# Mutational analysis of a nanobody designed against the YdaS antitoxin

The target is the YdaS antitoxin of the YdaST toxin-antitoxin system from Azospirillum.

Target sequence: MSYAFNIIERLGGTRKVARMLGAAASTVQSWKECGEIPAPRQRELLRIAKREALPLQAEDFFKDDEEDPQSGDVGATGQKDPT

Starting nanobody (VHH), numbered sequentially along the chain: EVQLQASGGGLVQPGGSLRLSCAASGIIFSRYAMSWYRQAPGKQREVVATIYTDGDTAYQDSVEGRFTISRDMAKNTVYLQMNSLKPEDTAVYFCNALRFGRRISNYWGQGTQVTVSS

The predicted pose of the binder on its target:
């Protein structure tokens, strides 16, 4: 999954992100599909996320796939919902 | 195993204060954006406050100036100080830990009830 796909889904999906940005849903969908969000729109998303306290950070837009040698989660490998 | 243990909820009168705590285990705490979310009956869960990995903070407009998110790196604990509480703050509060890395790690704590009524 690309960073663009992951960010858009975490923010609530294509239509919600389109409303946040005042953009066409088809435009946002194309970012999910191509795996890239234009840099001006990345900055706009960060401003909106900060204003709304959403956990989106500039590093979430890195195209570099380099990761820490260890994730820091001994025994954890995925996402969990509240139980 | 990763655990987020939220506590500190309760019943208070309007204008009162509460402090929520969320103790994390099984993660390298400094690598996670930590957030508080809340969910009122019949409503969708919404983010209330976030403390980012660099220590910067952000708040939902309706709580800014009244709520303060903070963390204690030695105790792997995030806090939400809630002052000047209003009936509309009534909800179940959840803490969240989120990290982008080789895999997305997204963990939720159990909710703690906050009730503001006279």
């Amino acid at each position: 999954m690309s960073y663009a796909f992951n960010i858009i889904e975490r923010l609530g999906g294509t239509r919600k992100v389109a409303r946040m940005l005042g953009a066409a849903a088809s435009t946002v969908q194309s970012w999910k599909e191509c795996g890239e969000i234009p840099a001006p729109r990345q900055r706009e998303l960060l401003r909106i996320a900060k204003r709304e306290a959403l956990p989106l950070q500039a590093e979430d837009f890195f195209k570099d796939d380099e990761e820490d040698p260890q994730s820091g989660d001994v025994g954890a490998t995925g996402q969990k919902d509240p139980t | 195993e990763v655990q987020l243990q939220a506590s500190g909820g309760g019943l208070v009168q309007p204008g009162g204060s509460l402090r929520l705590s969320c103790a994390a285990s099984g993660i390298i705490f400094s690598r996670y954006a930590m957030s508080w979310y809340r969910q009122a009956p019949g409503k969708q869960r919404e983010v209330v406050a976030t403390i980012y990995t660099d220590g910067d903070t952000a708040y939902q407009d309706s709580v800014e100036g009244r709520f303060t998110i903070s963390r204690d790196m030695a105790k792997n604990t995030v806090y939400l100080q809630m002052n000047s509480l209003k009936p509309e703050d009534t909800a179940v509060y959840f803490c969240n830990a989120l990290r982008f890395g080789r895999r997305i790690s997204n963990y939720w704590g159990q909710g703690t009830q906050v009730t503001v009524s006279s």

All structures and binding outcomes are computed predictions, untested by experiment.

## 1. Arg31→Phe and Tyr52→Phe

This mutant combines Arg31→Phe in CDR1 with Tyr52→Phe in CDR2, and its predicted binding is weaker than that of the reference, the best design so far (here the starting nanobody). Binder Arg31 has no persistent partner, whereas Tyr52 lies against target Lys50, Pro55 and Gln57 and hydrogen-bonds to the backbone of target Leu54. The mutant cannot be placed reliably on the target. Loss of the tyrosine hydroxyl is a plausible cause, although the two mutations are not separated.

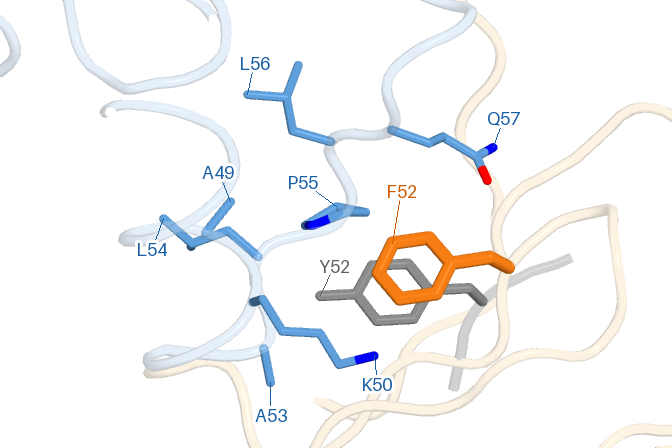
Tyr52→Phe near target Lys50, Leu54, Pro55 and Gln57, with the old side chain in gray, the new one in orange and target residues in blue. Throughout, dashed lines are the polar contacts of just the one model drawn; the text goes by what most predictions agree on, which may be fewer bonds.

## 2. Thr53→Ser and Asp54→Gly

With Thr53→Ser and Asp54→Gly in CDR2, the interface is predicted to become neither stronger nor weaker. Serine keeps a hydroxyl and preserves the backbone and side-chain hydrogen bonds to target Gln57. It loses threonine's packing there but adds a hydrogen bond to target Glu59, possibly an even trade. Binder position 54 makes no lasting contact in either form. The nanobody shifts, bringing its Asn106 against target Arg10, and the reference is unchanged.

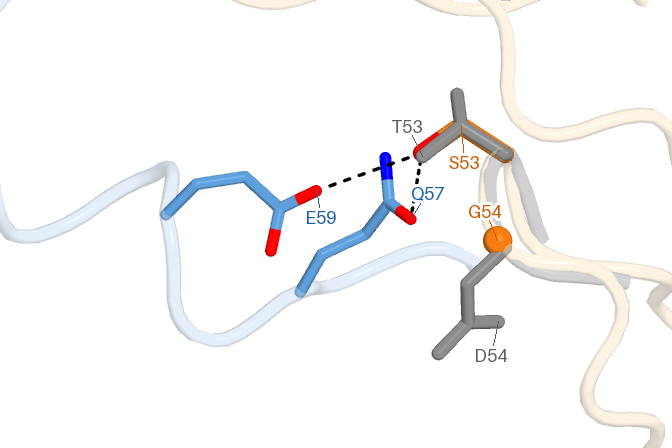
Thr53→Ser and Asp54→Gly, with target Gln57 and Glu59.

## 3. Gly101→Ser

The predicted interface for Gly101→Ser in CDR3 is likely equal to that of the reference. Glycine has no stable contact, and serine only grazes target Asp64. New contacts elsewhere, a salt bridge from binder Arg45 to target Asp81 and packing of binder Tyr107 against target Gln79, bring no evident benefit. The mutation is not kept.

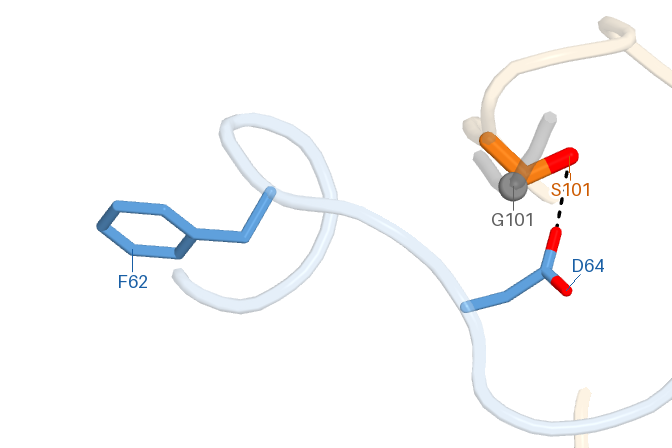
Gly101→Ser near target Phe62 and Asp64, with the old binder laid onto the new pose.

## 4. Ile104→Leu

The mutation modeled here is Ile104→Leu in CDR3, and it appears to leave binding unaffected. Isoleucine rests against target Asn6, while leucine, in a shifted pose, meets target Arg10 instead. These equally sized hydrophobic side chains seem to exchange one contact for a comparable one, and the reference keeps isoleucine.

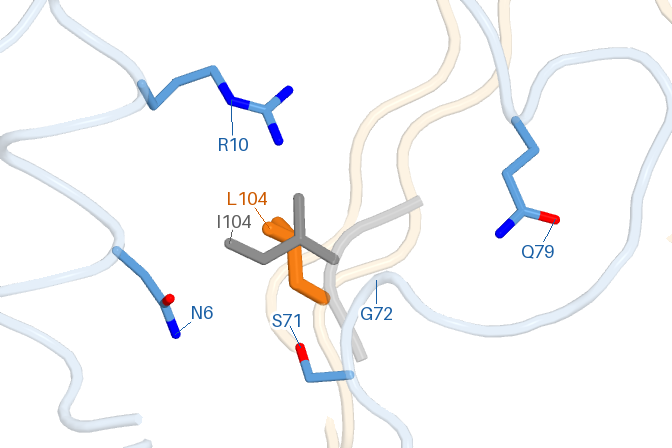
Ile104→Leu, with target Asn6, Arg10 and Gln79.

## 5. Thr53→Gln

The effect of Thr53→Gln in CDR2 is to lower predicted affinity. Threonine holds target Gln57 through backbone and side-chain hydrogen bonds as well as packing, whereas the mutant yields no dependable bound structure. Glutamine is also polar, but its amide sits farther from the backbone and may overshoot so close a partner. Threonine stays.

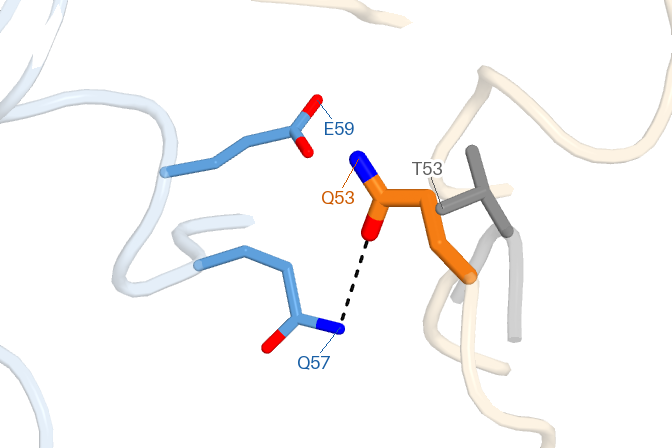
Thr53→Gln beside target Gln57 and Glu59.

## 6. Leu98→Trp and Phe100→Leu

For Leu98→Trp and Phe100→Leu in CDR3, predicted binding stays about where it was. Tryptophan retains leucine's contacts with target Arg10 and Pro55 and adds a hydrogen bond to target Asp60. Binder Leu100, like phenylalanine, touches target Asn6, Ile7 and Asp60, but exchanges target Arg10 for Tyr3. As the pose moves, binder Ile28 reaches target Asp68 and Pro69, and binder Arg31 forms a salt bridge with target Glu66. The added contacts give no net advantage, and neither mutation is adopted from this mutant.

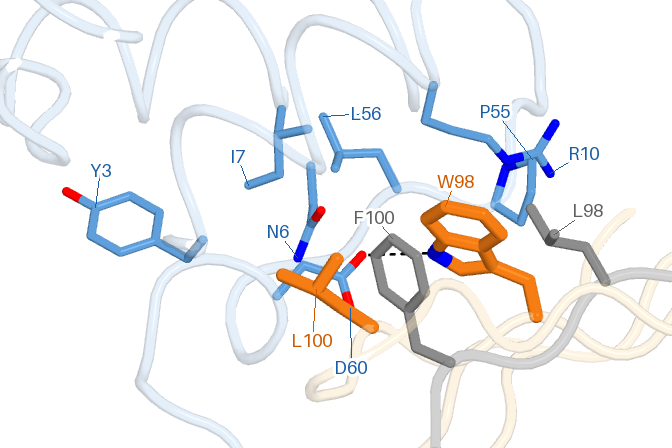
Leu98→Trp and Phe100→Leu among target Tyr3, Asn6, Ile7, Arg10, Pro55 and Asp60.

## 7. Thr53→Tyr

The Thr53→Tyr mutant is assessed here, and its predicted binding is weaker than that of the reference. No reliable pose emerges, and the mutation is dropped. A bulky ring probably cannot reproduce threonine's close hydrogen bonding to target Gln57. Together with the serine and glutamine results, this suggests that this CDR2 position suits a small side chain bearing a hydroxyl.

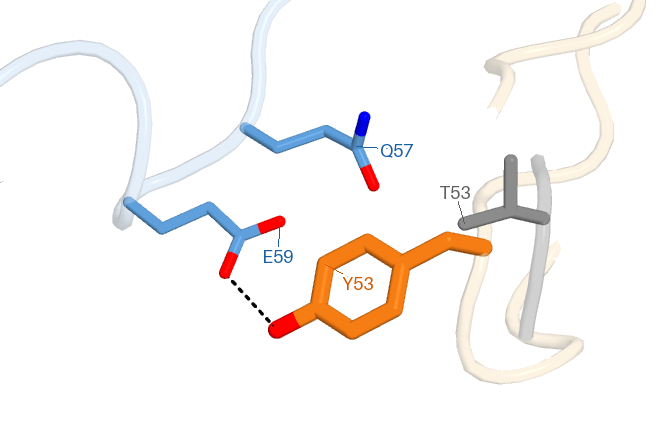
Thr53→Tyr beside target Gln57 and Glu59.

## 8. Tyr52→Thr

Under Tyr52→Thr in CDR2, the interface is predicted to become much weaker. The bound arrangement is uncertain, and the reference stands. Threonine has a hydroxyl but is probably too short to reach the backbone of target Leu54, and it lacks the broad ring that tyrosine lays across target Lys50, Pro55 and Gln57.

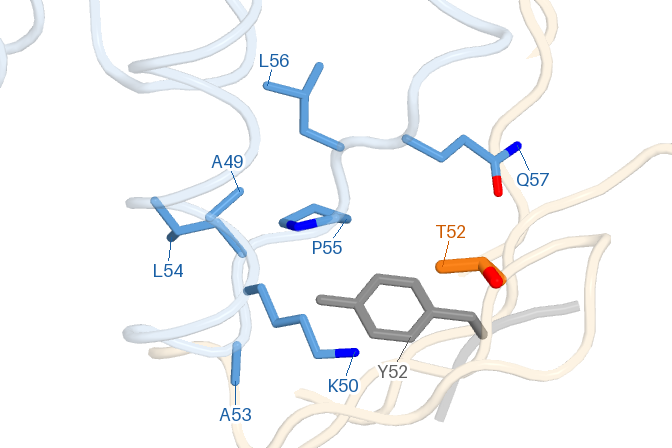
Tyr52→Thr, with the target segment from Ala49 to Gln57.

## 9. Ser35→Asn and Tyr52→Phe

The predicted interface for Ser35→Asn in CDR1 with Tyr52→Phe in CDR2 is likely far worse than that of the reference. Binder Ser35 only brushes target Pro55, and the mutant has no trustworthy pose. Both mutants containing Phe52 fare poorly, consistent with a need for tyrosine's hydrogen bond to target Leu54, but neither isolates that change. The larger asparagine might also crowd target Pro55. Both mutations are discarded.

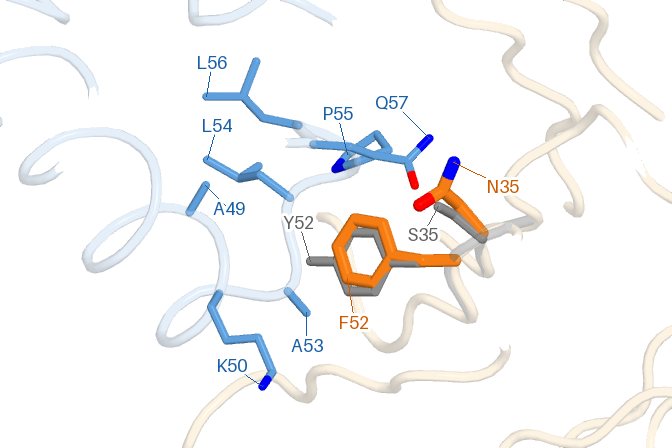
Ser35→Asn and Tyr52→Phe near target Lys50, Leu54 and Pro55, with the mutant laid onto the earlier design's pose.

## 10. Thr53→Ser and Arg103→His

Modeled together, Thr53→Ser in CDR2 and Arg103→His in CDR3 appear to leave binding unaffected. Serine again gives up packing against target Gln57 while hydrogen-bonding to it and to target Glu59, supporting the view that a small hydroxyl side chain suffices. Binder Arg103 has no regular partner, and histidine makes only marginal contact with target Asp73. The reference is retained.

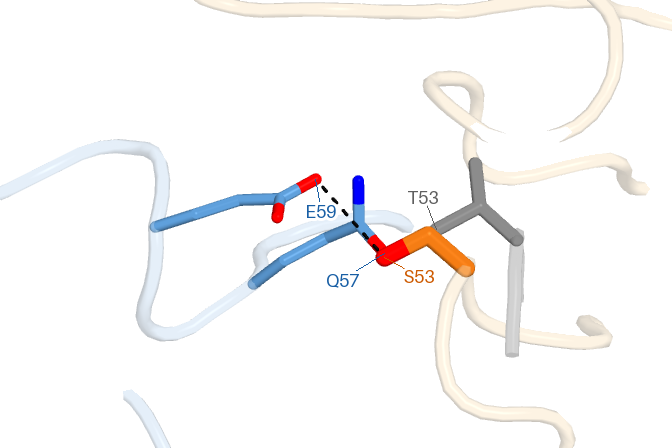
Thr53→Ser, with target Gln57 and Glu59.

## 11. Ile27→Val and Tyr32→His

The combined effect of Ile27→Val and Tyr32→His in CDR1 is to keep predicted affinity essentially unchanged. Target Asp73 loses both a faint contact with binder Ile27 and a hydrogen bond from binder Tyr32, and the histidine merely skims target Asp68. In the altered pose, binder Phe100 gains contact with target Leu56, while binder Val47 leaves target Leu54. The hydrogen bond to target Asp73 therefore seems dispensable. The starting nanobody remains the reference.

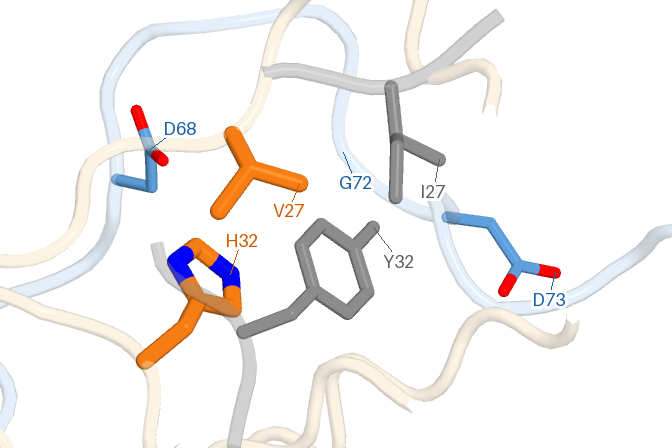
Ile27→Val and Tyr32→His near target Asp68, Gly72 and Asp73.

## 12. Phe100→Leu and Ile104→Ala

In the case of Phe100→Leu and Ile104→Ala in CDR3, predicted binding gets better. Phenylalanine contacts target Asn6, Ile7, Arg10 and Asp60; leucine keeps all but Asn6 and hydrogen-bonds to Asp60 through its backbone. Alanine, like isoleucine, sits against target Asn6. The nanobody repositions so that the backbones of its Gly101 and Arg102 hydrogen-bond to target Asn6. Binder Thr53 also meets target Glu59, while binder Val47 loses target Leu54.

Smaller side chains may let the CDR3 backbone settle closer to the target helices. Neither mutation can be credited alone, particularly as Leu100 gives no gain alongside Trp98. This double mutant becomes the reference.

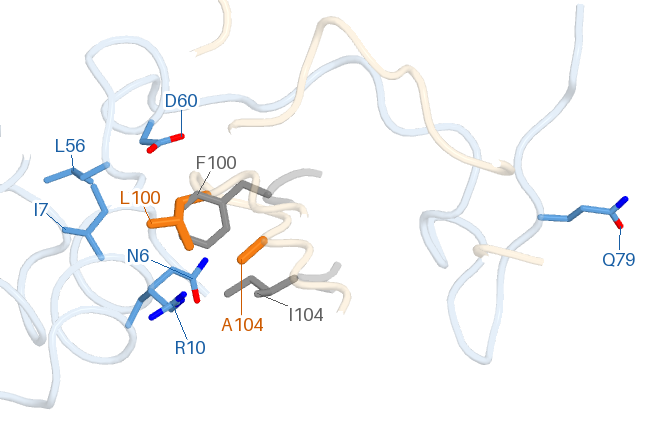
Phe100→Leu and Ile104→Ala, with target Asn6, Ile7, Arg10 and Asp60.

## 13. Ser105→Arg

This mutant adds Ser105→Arg in CDR3, and its predicted binding is stronger than that of the new reference. Serine lightly touches target Asp68, and arginine is in similarly loose contact with target Asp64 and Glu66. Elsewhere, binder Asn96 gains a hydrogen bond to target Arg10. The local contacts explain little, but a positive charge plausibly complements this acidic target loop. The mutation is carried forward.

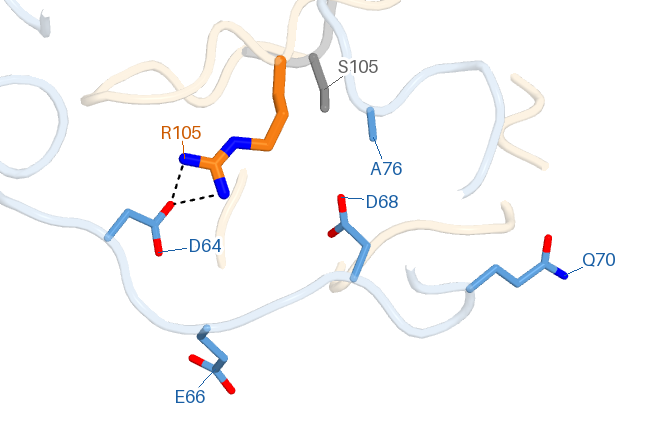
Ser105→Arg near target Asp64, Glu66 and Asp68.

## 14. Asn106→Asp

With Asn106→Asp in CDR3, the interface is predicted to become stronger. Asparagine already lies against target Arg10, and aspartate keeps that contact while adding a salt bridge. Because the two side chains have nearly the same shape, the gain most likely comes from pairing a carboxylate with the positive guanidinium group. Asp106 joins Leu100, Ala104 and Arg105 in the reference.

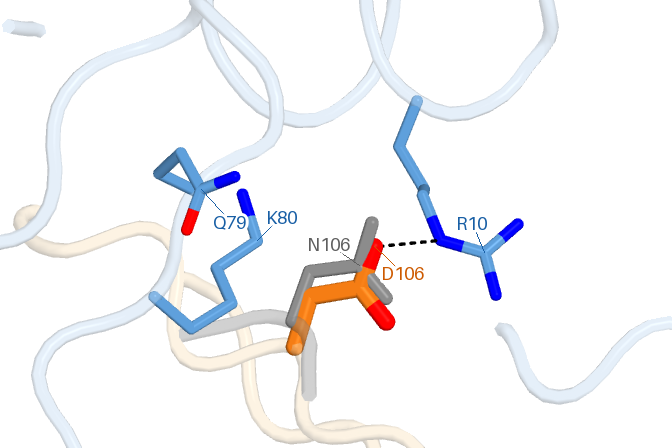
Asn106→Asp, with target Arg10, Gln79 and Lys80.

## 15. Ala33→Phe

The predicted interface for Ala33→Phe in CDR1 is likely much worse than that of the reference. The alanine methyl group rests on target Pro55, which binder Thr50, Tyr52 and Leu98 also surround. With phenylalanine, no convincing complex is obtained, suggesting that this closely fitted site has no room for a ring. Alanine is retained.

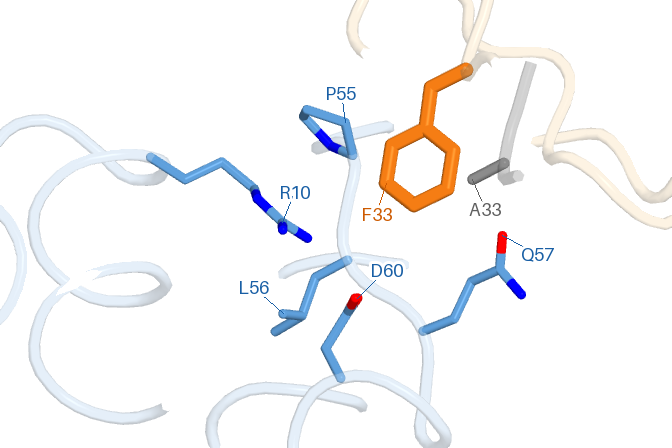
Ala33→Phe near target Pro55, Leu56, Gln57 and Asp60.

## 16. Ala104→Val

The mutation modeled in this case is Ala104→Val in CDR3, and it appears to make no appreciable difference to binding. Both residues contact target Asn6, and valine adds a backbone-to-backbone hydrogen bond with target Gly78 without evident benefit. The position seems to tolerate modest changes among aliphatic side chains. The reference keeps alanine.

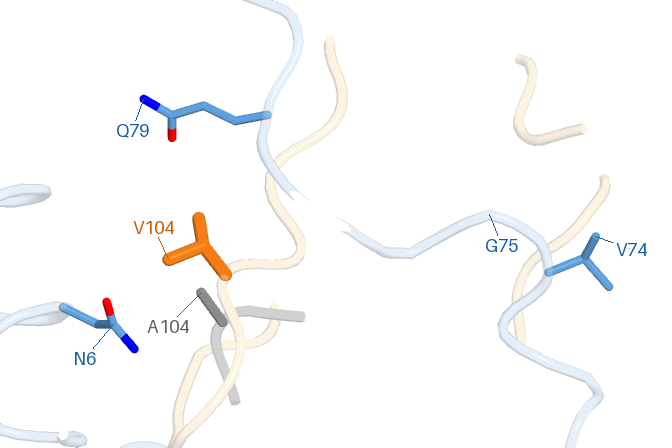
Ala104→Val, with target Asn6, Val74, Gly75 and Gln79.

## Best design and interface preferences

The best design is mutant 14, which carries Phe100→Leu, Ile104→Ala, Ser105→Arg and Asn106→Asp. Its interface is modeled with confidence, and its predicted binding is far better than that of the starting nanobody.

Final sequence: EVQLQASGGGLVQPGGSLRLSCAASGIIFSRYAMSWYRQAPGKQREVVATIYTDGDTAYQDSVEGRFTISRDMAKNTVYLQMNSLKPEDTAVYFCNALRLGRRARDYWGQGTQVTVSS

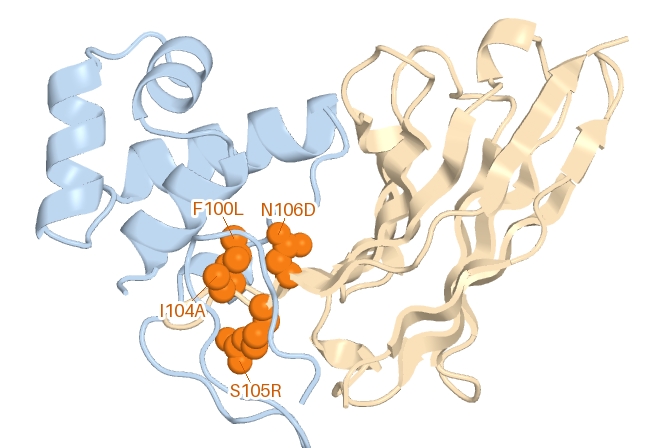
The whole final complex, with the target in pale blue, the binder in pale orange and the side chains that differ from the start as orange spheres.

The predictions favor a binder that fits closely around the target stretch from Lys50 to Gln57. This calls for tyrosine at binder position 52, supplying both a ring and a hydrogen bond to the target backbone, threonine or serine at 53 facing target Gln57, and a small residue at 33 against target Pro55. Binder Val47, Thr50 and Ala58 line the same patch, and binder Asp56 forms a salt bridge with target Lys50, although these positions are not varied.

In CDR3, the predictions favor leucine at 100 paired with a small aliphatic residue at 104, a combination that accompanies hydrogen bonds from the binder backbone to target Asn6 and Asp60. They also favor locally matched charges: aspartate at 106 for target Arg10, and arginine at 105 for the acidic loop, where it forms a salt bridge with target Asp65 in the final model. Binder Arg31 and Arg99 engage the same loop at target Glu66 and Asp68.

The changes to avoid, by these predictions, are replacing binder Tyr52, placing long or bulky side chains at 53, and introducing a ring at 33. Extra contacts with the target's C-terminal tail bring no predicted gain in the mutants that make them.